Client: My target is ribonuclease P protein component 2 from a Candidatus Woesearchaeota archaeon, part of the enzyme that trims precursor tRNA.

The target sequence is: MAKTKPLLPSLRENKRYLVFKVISKGKLTDFSKIAKAIELAANKLLGFLGVAKAGIVPLRDKWNQRTQTGIIRVNTKYVDHLKSSLSLINKIGRKSVVIRSLGVSGILKKTERFGAERSYKVVYKK

My starting nanobody is: QVQLVESGGGLVQAGDSLRVSCAGSGFPFSINDMGWFRQAPGKEREFVASISKDGSTYYADSVRGRFTISRDNAESMMYLQMNSLKPEDTAVYYCAARGLLFDDPTSESSYVYWGQGTQVTVSS

Folding the sequences together gives this model.
């Protein structure tokens, strides 16, 4: 059977899914403002060409307004750049915020544990 | 820093034509999809037209067939040719660049960088 010796999933994956949480006094309700903040911060760190190469796709359908968590798809080589970019964000609209990465996975389905288990702390590997 | 500067607005008669222009600077112009929006007094800003980096275009139904969007990446310019103008086209016209993270060419929320606008007034 010719599927055969498919590469291990981790060797074939060029995308990662970063789960993030927005920490602020009120809840953010406008995902487009969050996505704009992400793009502006990524531009500060990477410049326009870097952002174009990074493959950053905030997933609107995965934004959870109740938990203030979302998922960003990003090219594997740019995960650390994305995390650094998120750390530059301290305001969205008029609200002061902190954005924390809760976890990173190569498979979108596995990111659900980071959103559902708020006590699970993401260990950021330097 | 990104700058988008509109020009070419003015007062014209119904039925006239007008071309507005947008000069982009502070970014590699050719990598962004671009768009025109407009806002009439007392109304919400609305989509007019967009052009992707590969030349694909989209138009609001109210302007289709009368307006033509174009871009010149070598000069970092975008244009909106407006023919058969009507009084309801009176508005401030805004040049905007779609964010690289956004994929809806017609939604205002997909546009991250904005110009200050140019006034177009069509007298009846």
């Amino acid at each position: 059977m010719a599927k055969t010796k498919p590469l291990l999933p981790s060797l074939r994956e060029n995308k990662r899914y970063l789960v993030f949480k927005v920490i602020s006094k009120g809840k953010l309700t406008d995902f487009s403002k969050i996505a704009k903040a992400i793009e502006l911060a990524a531009n500060k760190l990477l410049g326009f060409l870097g952002v174009a190469k990074a493959g950053i796709v905030p997933l609107r359908d995965k934004w959870n307004q109740r938990t203030q968590t979302g998922i960003i798809r990003v090219n594997t080589k740019y995960v650390d750049h994305l995390k650094s970019s998120l750390s530059l964000i301290n305001k969205i609209g008029r609200k002061s915020v902190v954005i924390r990465s809760l976890g990173v996975s190569g498979i979108l389905k596995k990111t659900e544990r980071f959103g559902a288990e708020r006590s699970y702390k993401v260990v950021y590997k330097k | 820093q990104v700058q988008l500067v509109e020009s070419g607005g003015g007062l014209v008669q119904a039925g006239d034509s007008l071309r507005v222009s947008c000069a982009g600077s502070g970014f590699p112009f050719s990598i962004n999809d671009m768009g025109w929006f407009r806002q009439a007094p007392g109304k919400e800003r609305e989509f007019v037209a967009s052009i992707s980096k590969d030349g694909s275009t989209y138009y609001a139904d109210s302007v289709r067939g009368r307006f033509t969007i174009s871009r010149d990446n070598a000069e970092s310019m975008m244009y909106l040719q407006m023919n058969s103008l009507k009084p309801e086209d009176t508005a401030v016209y805004y040049c905007a660049a779609r964010g690289l993270l956004f994929d809806d060419p017609t939604s205002e929320s997909s546009y991250v960088y904005w110009g200050q606008g140019t006034q177009v007034t069509v007298s009846s």

Which site are we discussing?

Consultant: A mostly helical surface, including target residues from S32 to A52 and the loop residues I56 and P58. All structures and binding outcomes here come from computation, not measurement. Residues are numbered sequentially along each chain. Each mutant is compared with the reference, the best design so far. Initially that is your starting nanobody, which cannot be placed on the target with confidence.

Client: What does S109D+Y111E do?

Consultant: It is disfavored by the calculation. Both changes add negative charge to the binder's CDR3, and one removes an aromatic ring. Neither design has a reliable pose, so contacts cannot explain the loss.

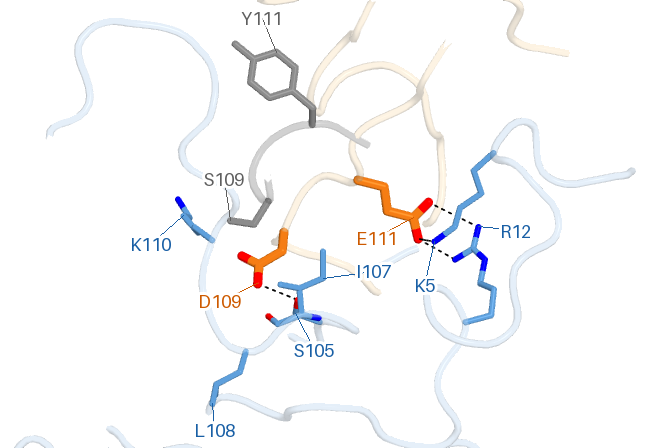
S109D+Y111E near target K5, R12 and K110, with the old binder laid onto the new pose, old side chains gray, new ones orange and target residues blue. Throughout, dashed lines are the polar contacts of just the one model drawn; the description keeps to bonds found in a majority of the models.

Client: And S109P alone?

Consultant: Predicted binding is about the same. Proline restricts the CDR3 backbone, but the placement remains uncertain and the starting design stays the reference.

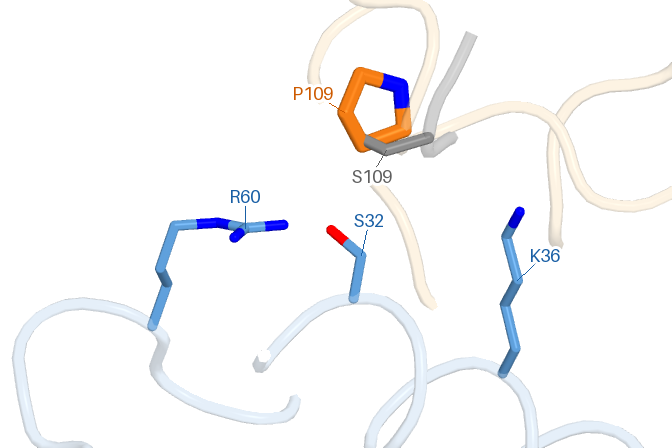
S109P with target S32, K36 and R60.

Client: How about L101R?

Consultant: This mutant is predicted to bind more weakly. A hydrophobic CDR3 side chain becomes long and positively charged. Perhaps the position needs to be nonpolar, though there is no dependable pose to check that against.

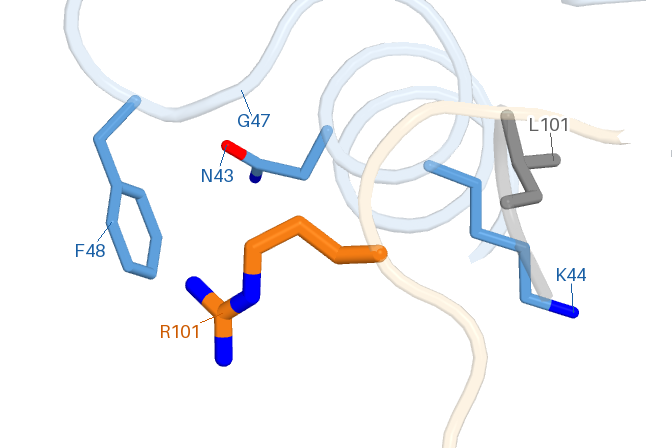
L101R near target N43, K44 and F48, with the old binder laid onto the new pose.

Client: What happens with Y113W?

Consultant: It comes out far ahead in the prediction and becomes the reference. The nanobody now has a well-defined pose, with W113 in CDR3 resting against target E39, L40 and F48. The larger indole ring plausibly covers the leucine, the phenylalanine and the nonpolar stem of the glutamate better than tyrosine can.

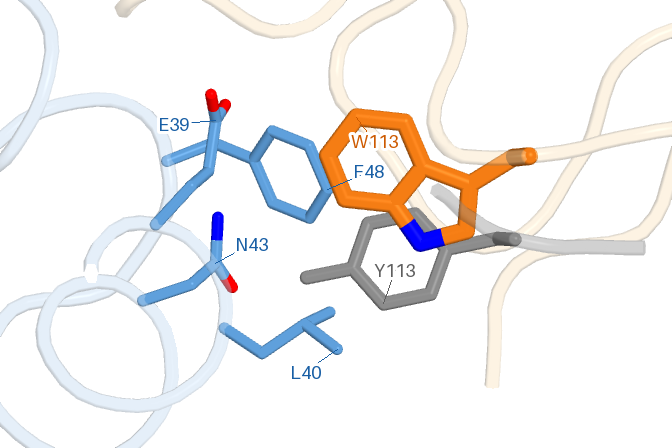
Y113W with target E39, L40, N43 and F48.

Client: What about P28F+S109N?

Consultant: The pair is expected to enhance affinity, and both changes join Y113W in the reference. In CDR1, P28 lies against target F48, whereas F28 meets target L49. In CDR3, S109 hydrogen-bonds to target S32, while N109 simply sits against it. The new hydrophobic contact may outweigh the lost bond, but neither change can be credited separately.

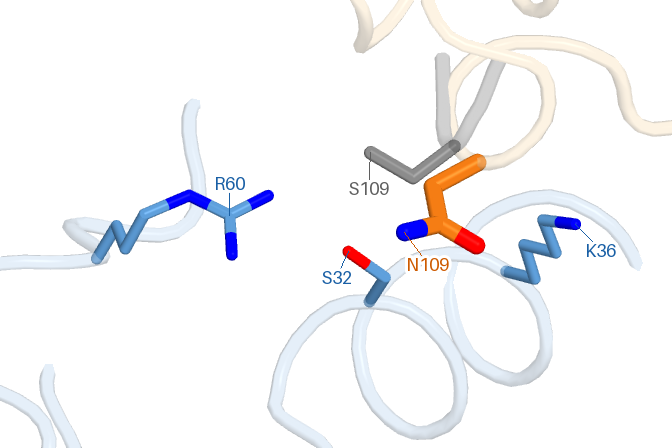
S109N with target S32, K36 and R60.

Client: How does F27W+I31D fare?

Consultant: It is strongly disfavored by the calculation. In the reference, CDR1 residues F27 and I31 both lean on target F48, and the mutant has no trustworthy pose. Aspartate would be costly to bury beside that ring, and tryptophan may crowd it. Either could be responsible.

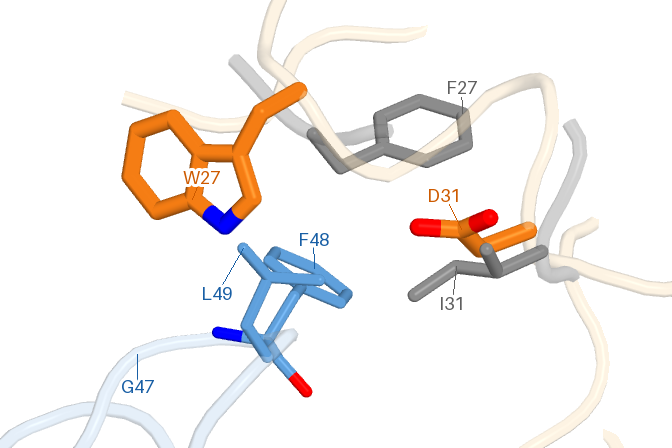
F27W+I31D overlaid on the reference pose, with target G47, F48 and L49.

Client: And N32Y+L100T+L101I+Y111R?

Consultant: Much weaker binding is predicted, and the pose becomes uncertain. All the replaced residues touch the target in the reference. Binder N32, in CDR1, meets target F48. In CDR3, L100 covers target V51 and A52, and L101 nestles among target I38, E39, I56 and P58. Both leucines make backbone hydrogen bonds to target E39, as binder Y111 does to target K36. Threonine and isoleucine branch close to the backbone and might distort this arrangement, but the four effects cannot be separated.

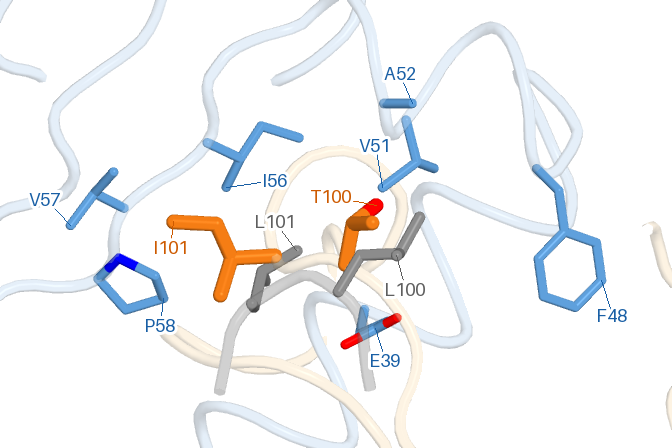
L100T+L101I overlaid on the reference pose, with target E39, V51, A52, I56 and P58.

Client: What comes of L101Y+N109R+V112Y+W113L?

Consultant: It falls far behind in the prediction, with no settled placement. Tyrosine brings a hydroxyl into the largely nonpolar surroundings of binder L101. Bulkier residues replace binder N109, beside target S32, and binder V112, against target L40. Leucine removes the ring spanning target E39, L40 and F48. Given the Y113W result, that loss is a reasonable suspect, though not an isolated one.

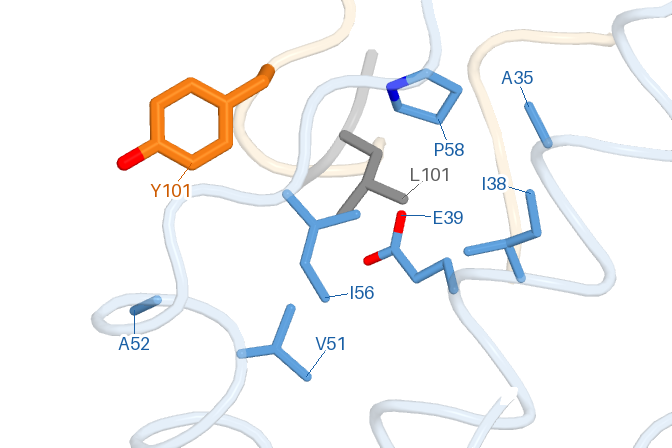
L101Y overlaid on the reference pose, with target A35, I38, E39, I56 and P58.

Client: What about Y111L by itself?

Consultant: That is expected to reduce affinity sharply, and the pose is no longer reliable. Binder Y111 makes a backbone hydrogen bond to target K36, which leucine could in principle keep, so the contact does not explain the result. The ring may help hold CDR3 in shape.

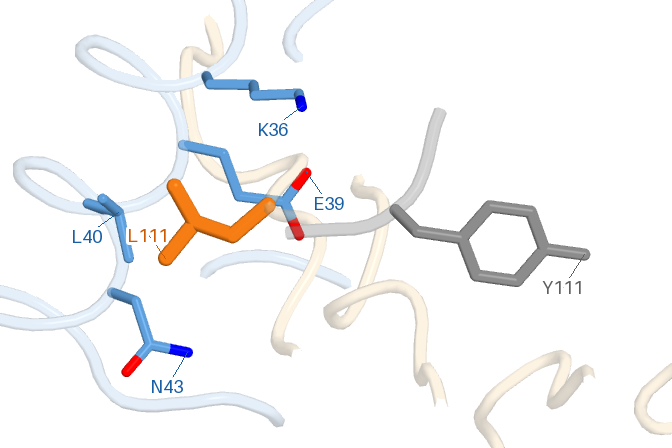
Y111L overlaid on the reference pose, with target K36, E39, L40 and N43.

Client: And I31L+L100N+L101V+N109Y?

Consultant: The combination is computed to be highly unfavorable, and its placement is unclear. It alters side chains that meet target F48 and S32, along with both leucines on the hydrophobic surface around target V51 and I56. Polar asparagine and shorter valine probably cover that surface poorly, although the other changes may contribute.

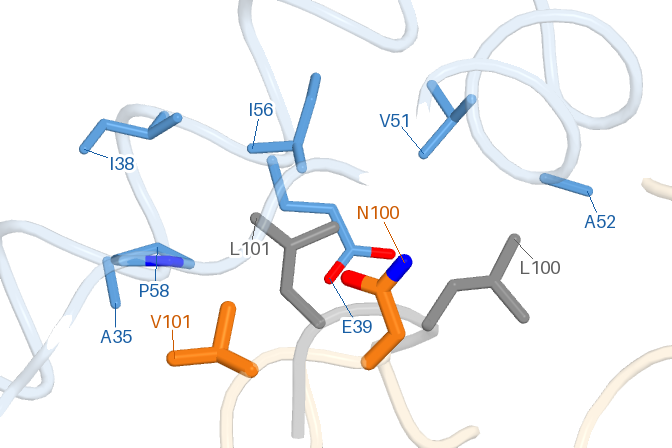
L100N+L101V overlaid on the reference pose, with target I38, E39, V51, A52 and I56.

Client: What does G26V+F28W give?

Consultant: This mutant is predicted to bind more weakly. In CDR1, G26 grazes target F48, while V26 makes no lasting contact. The ring at binder position 28 shifts from target L49 to F48. Since several binder residues already surround F48, extra bulk there may offer little.

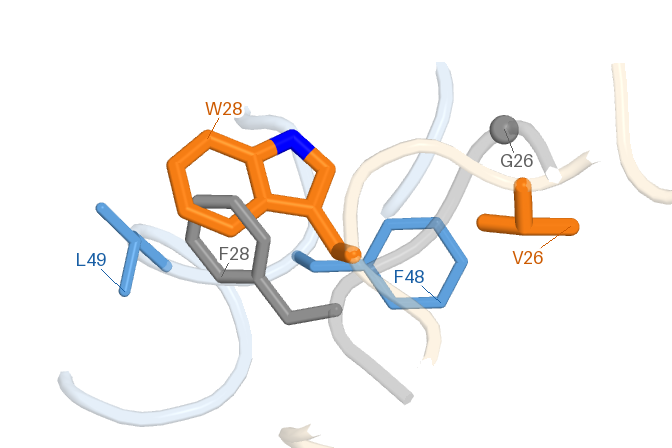
G26V+F28W with target F48 and L49.

Client: How about N109K+W113Y?

Consultant: It comes out far behind in the prediction. Binder K109 still touches target S32, as asparagine does. Binder Y113 keeps target L40 and F48 but loses the contact that tryptophan makes with E39. That fits the earlier advantage of the larger ring, though lysine may carry its own cost.

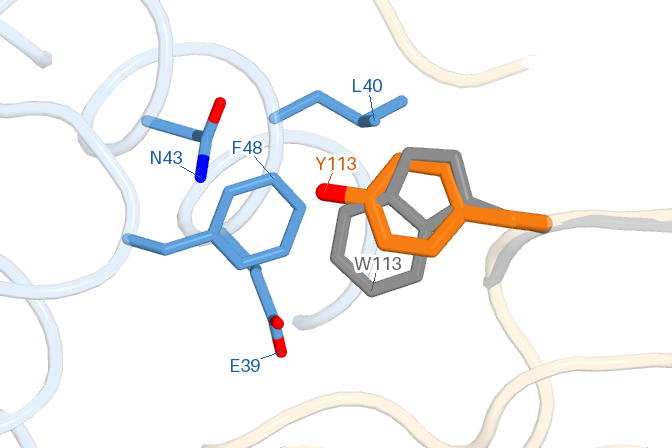
W113Y with target E39, L40, N43 and F48.

Client: And N109Y alone?

Consultant: A large drop in affinity is expected. Binder N109 sits against target S32, whereas tyrosine only brushes S32 and K36. The bigger side chain gains no firm contact, which suggests that an aromatic ring fits poorly at this polar part of the site.

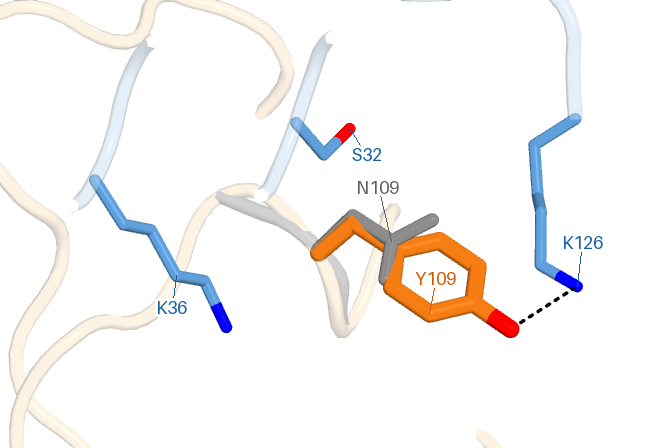
N109Y near target S32, K36 and K126, with the old binder laid onto the new pose.

Client: How does N109Q+Y111V fare?

Consultant: The calculation strongly disfavors it, and the mutant cannot be placed reliably. In the reference, binder N109 touches target S32 and binder Y111 makes its backbone hydrogen bond to target K36. Glutamine lengthens the first side chain, while valine removes the ring of the second. The result echoes Y111L, so losing that ring is a likely cause, though glutamine may contribute.

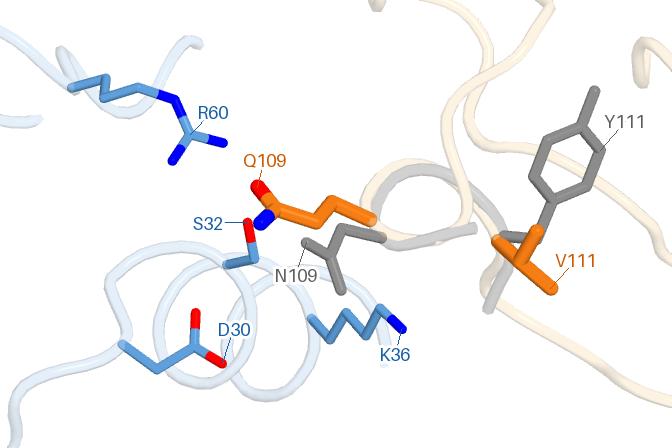
N109Q+Y111V overlaid on the reference pose, with target D30, S32, K36 and R60.

Client: What happens with F28D+N32A+L101F+N109S?

Consultant: It is predicted to bind more tightly and becomes the reference. Binder F101 keeps leucine's contacts with target I38, E39, I56 and P58, including the backbone hydrogen bond to E39, and also reaches A35 and V51. Binder A32 stays against target F48, as asparagine does. Binder D28 gives up target L49 and finds no stable partner, while the restored S109 trades a firmer contact with target S32 for glancing ones with S32 and K36.

Elsewhere, binder L100 gains target F48, binder F102 gains target S32, and binder W113 gains target N43, while binder V2 leaves target F48. Phenylalanine filling the hydrophobic patch more fully is an attractive explanation, but no mutant tests it alone.

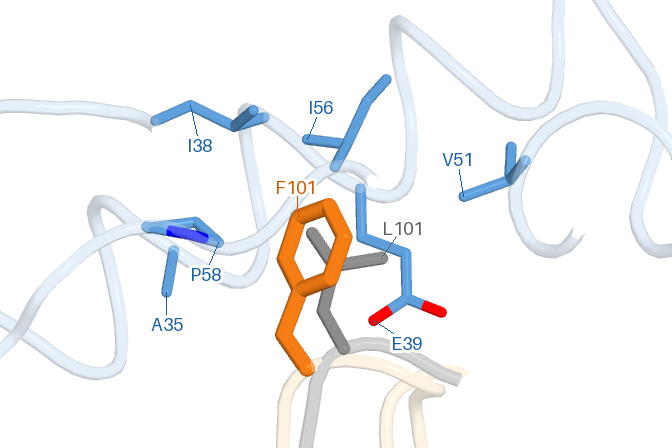
L101F with target A35, I38, E39, V51, I56 and P58.

Client: Which design is best overall?

Consultant: That one, which differs from your starting nanobody by P28D+N32A+L101F+Y113W. It is predicted to bind far more tightly than the start, with a confidently modelled interface.

Its sequence is: QVQLVESGGGLVQAGDSLRVSCAGSGFDFSIADMGWFRQAPGKEREFVASISKDGSTYYADSVRGRFTISRDNAESMMYLQMNSLKPEDTAVYYCAARGLFFDDPTSESSYVWWGQGTQVTVSS

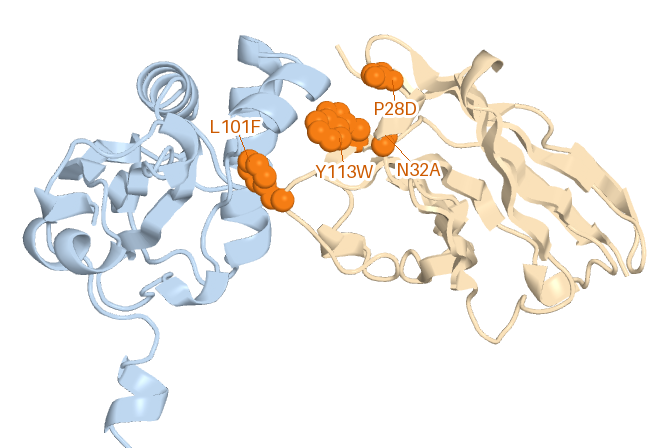
The whole final complex, with the target pale blue, the binder pale orange and the side chains of P28D+N32A+L101F+Y113W as orange spheres.

Client: So what does this target want from a binder?

Consultant: The predictions favor broad hydrophobic coverage, mainly from CDR3. The clearest preference is tryptophan at binder position 113, across target E39, L40, N43 and F48. Position 101 suits a large nonpolar side chain, phenylalanine in the best design, against target I38, V51, I56 and P58. Binder L100 extends that coverage to target F48 and A52, and binder F102 and V112 line the helix from target S32 to L40. Backbone hydrogen bonds tie binder positions 100 and 101 to target E39, and position 111, best left as tyrosine, to target K36. In CDR1, nonpolar F27, I31 and A32 gather around target F48, while position 28 need not touch the target.

The calculation argues most directly against arginine at binder position 101, tyrosine at 109 and leucine at 111. With less certainty, because the other changes come in groups, it also favors keeping 109 as serine or asparagine and avoiding polar replacements at 31 and 100.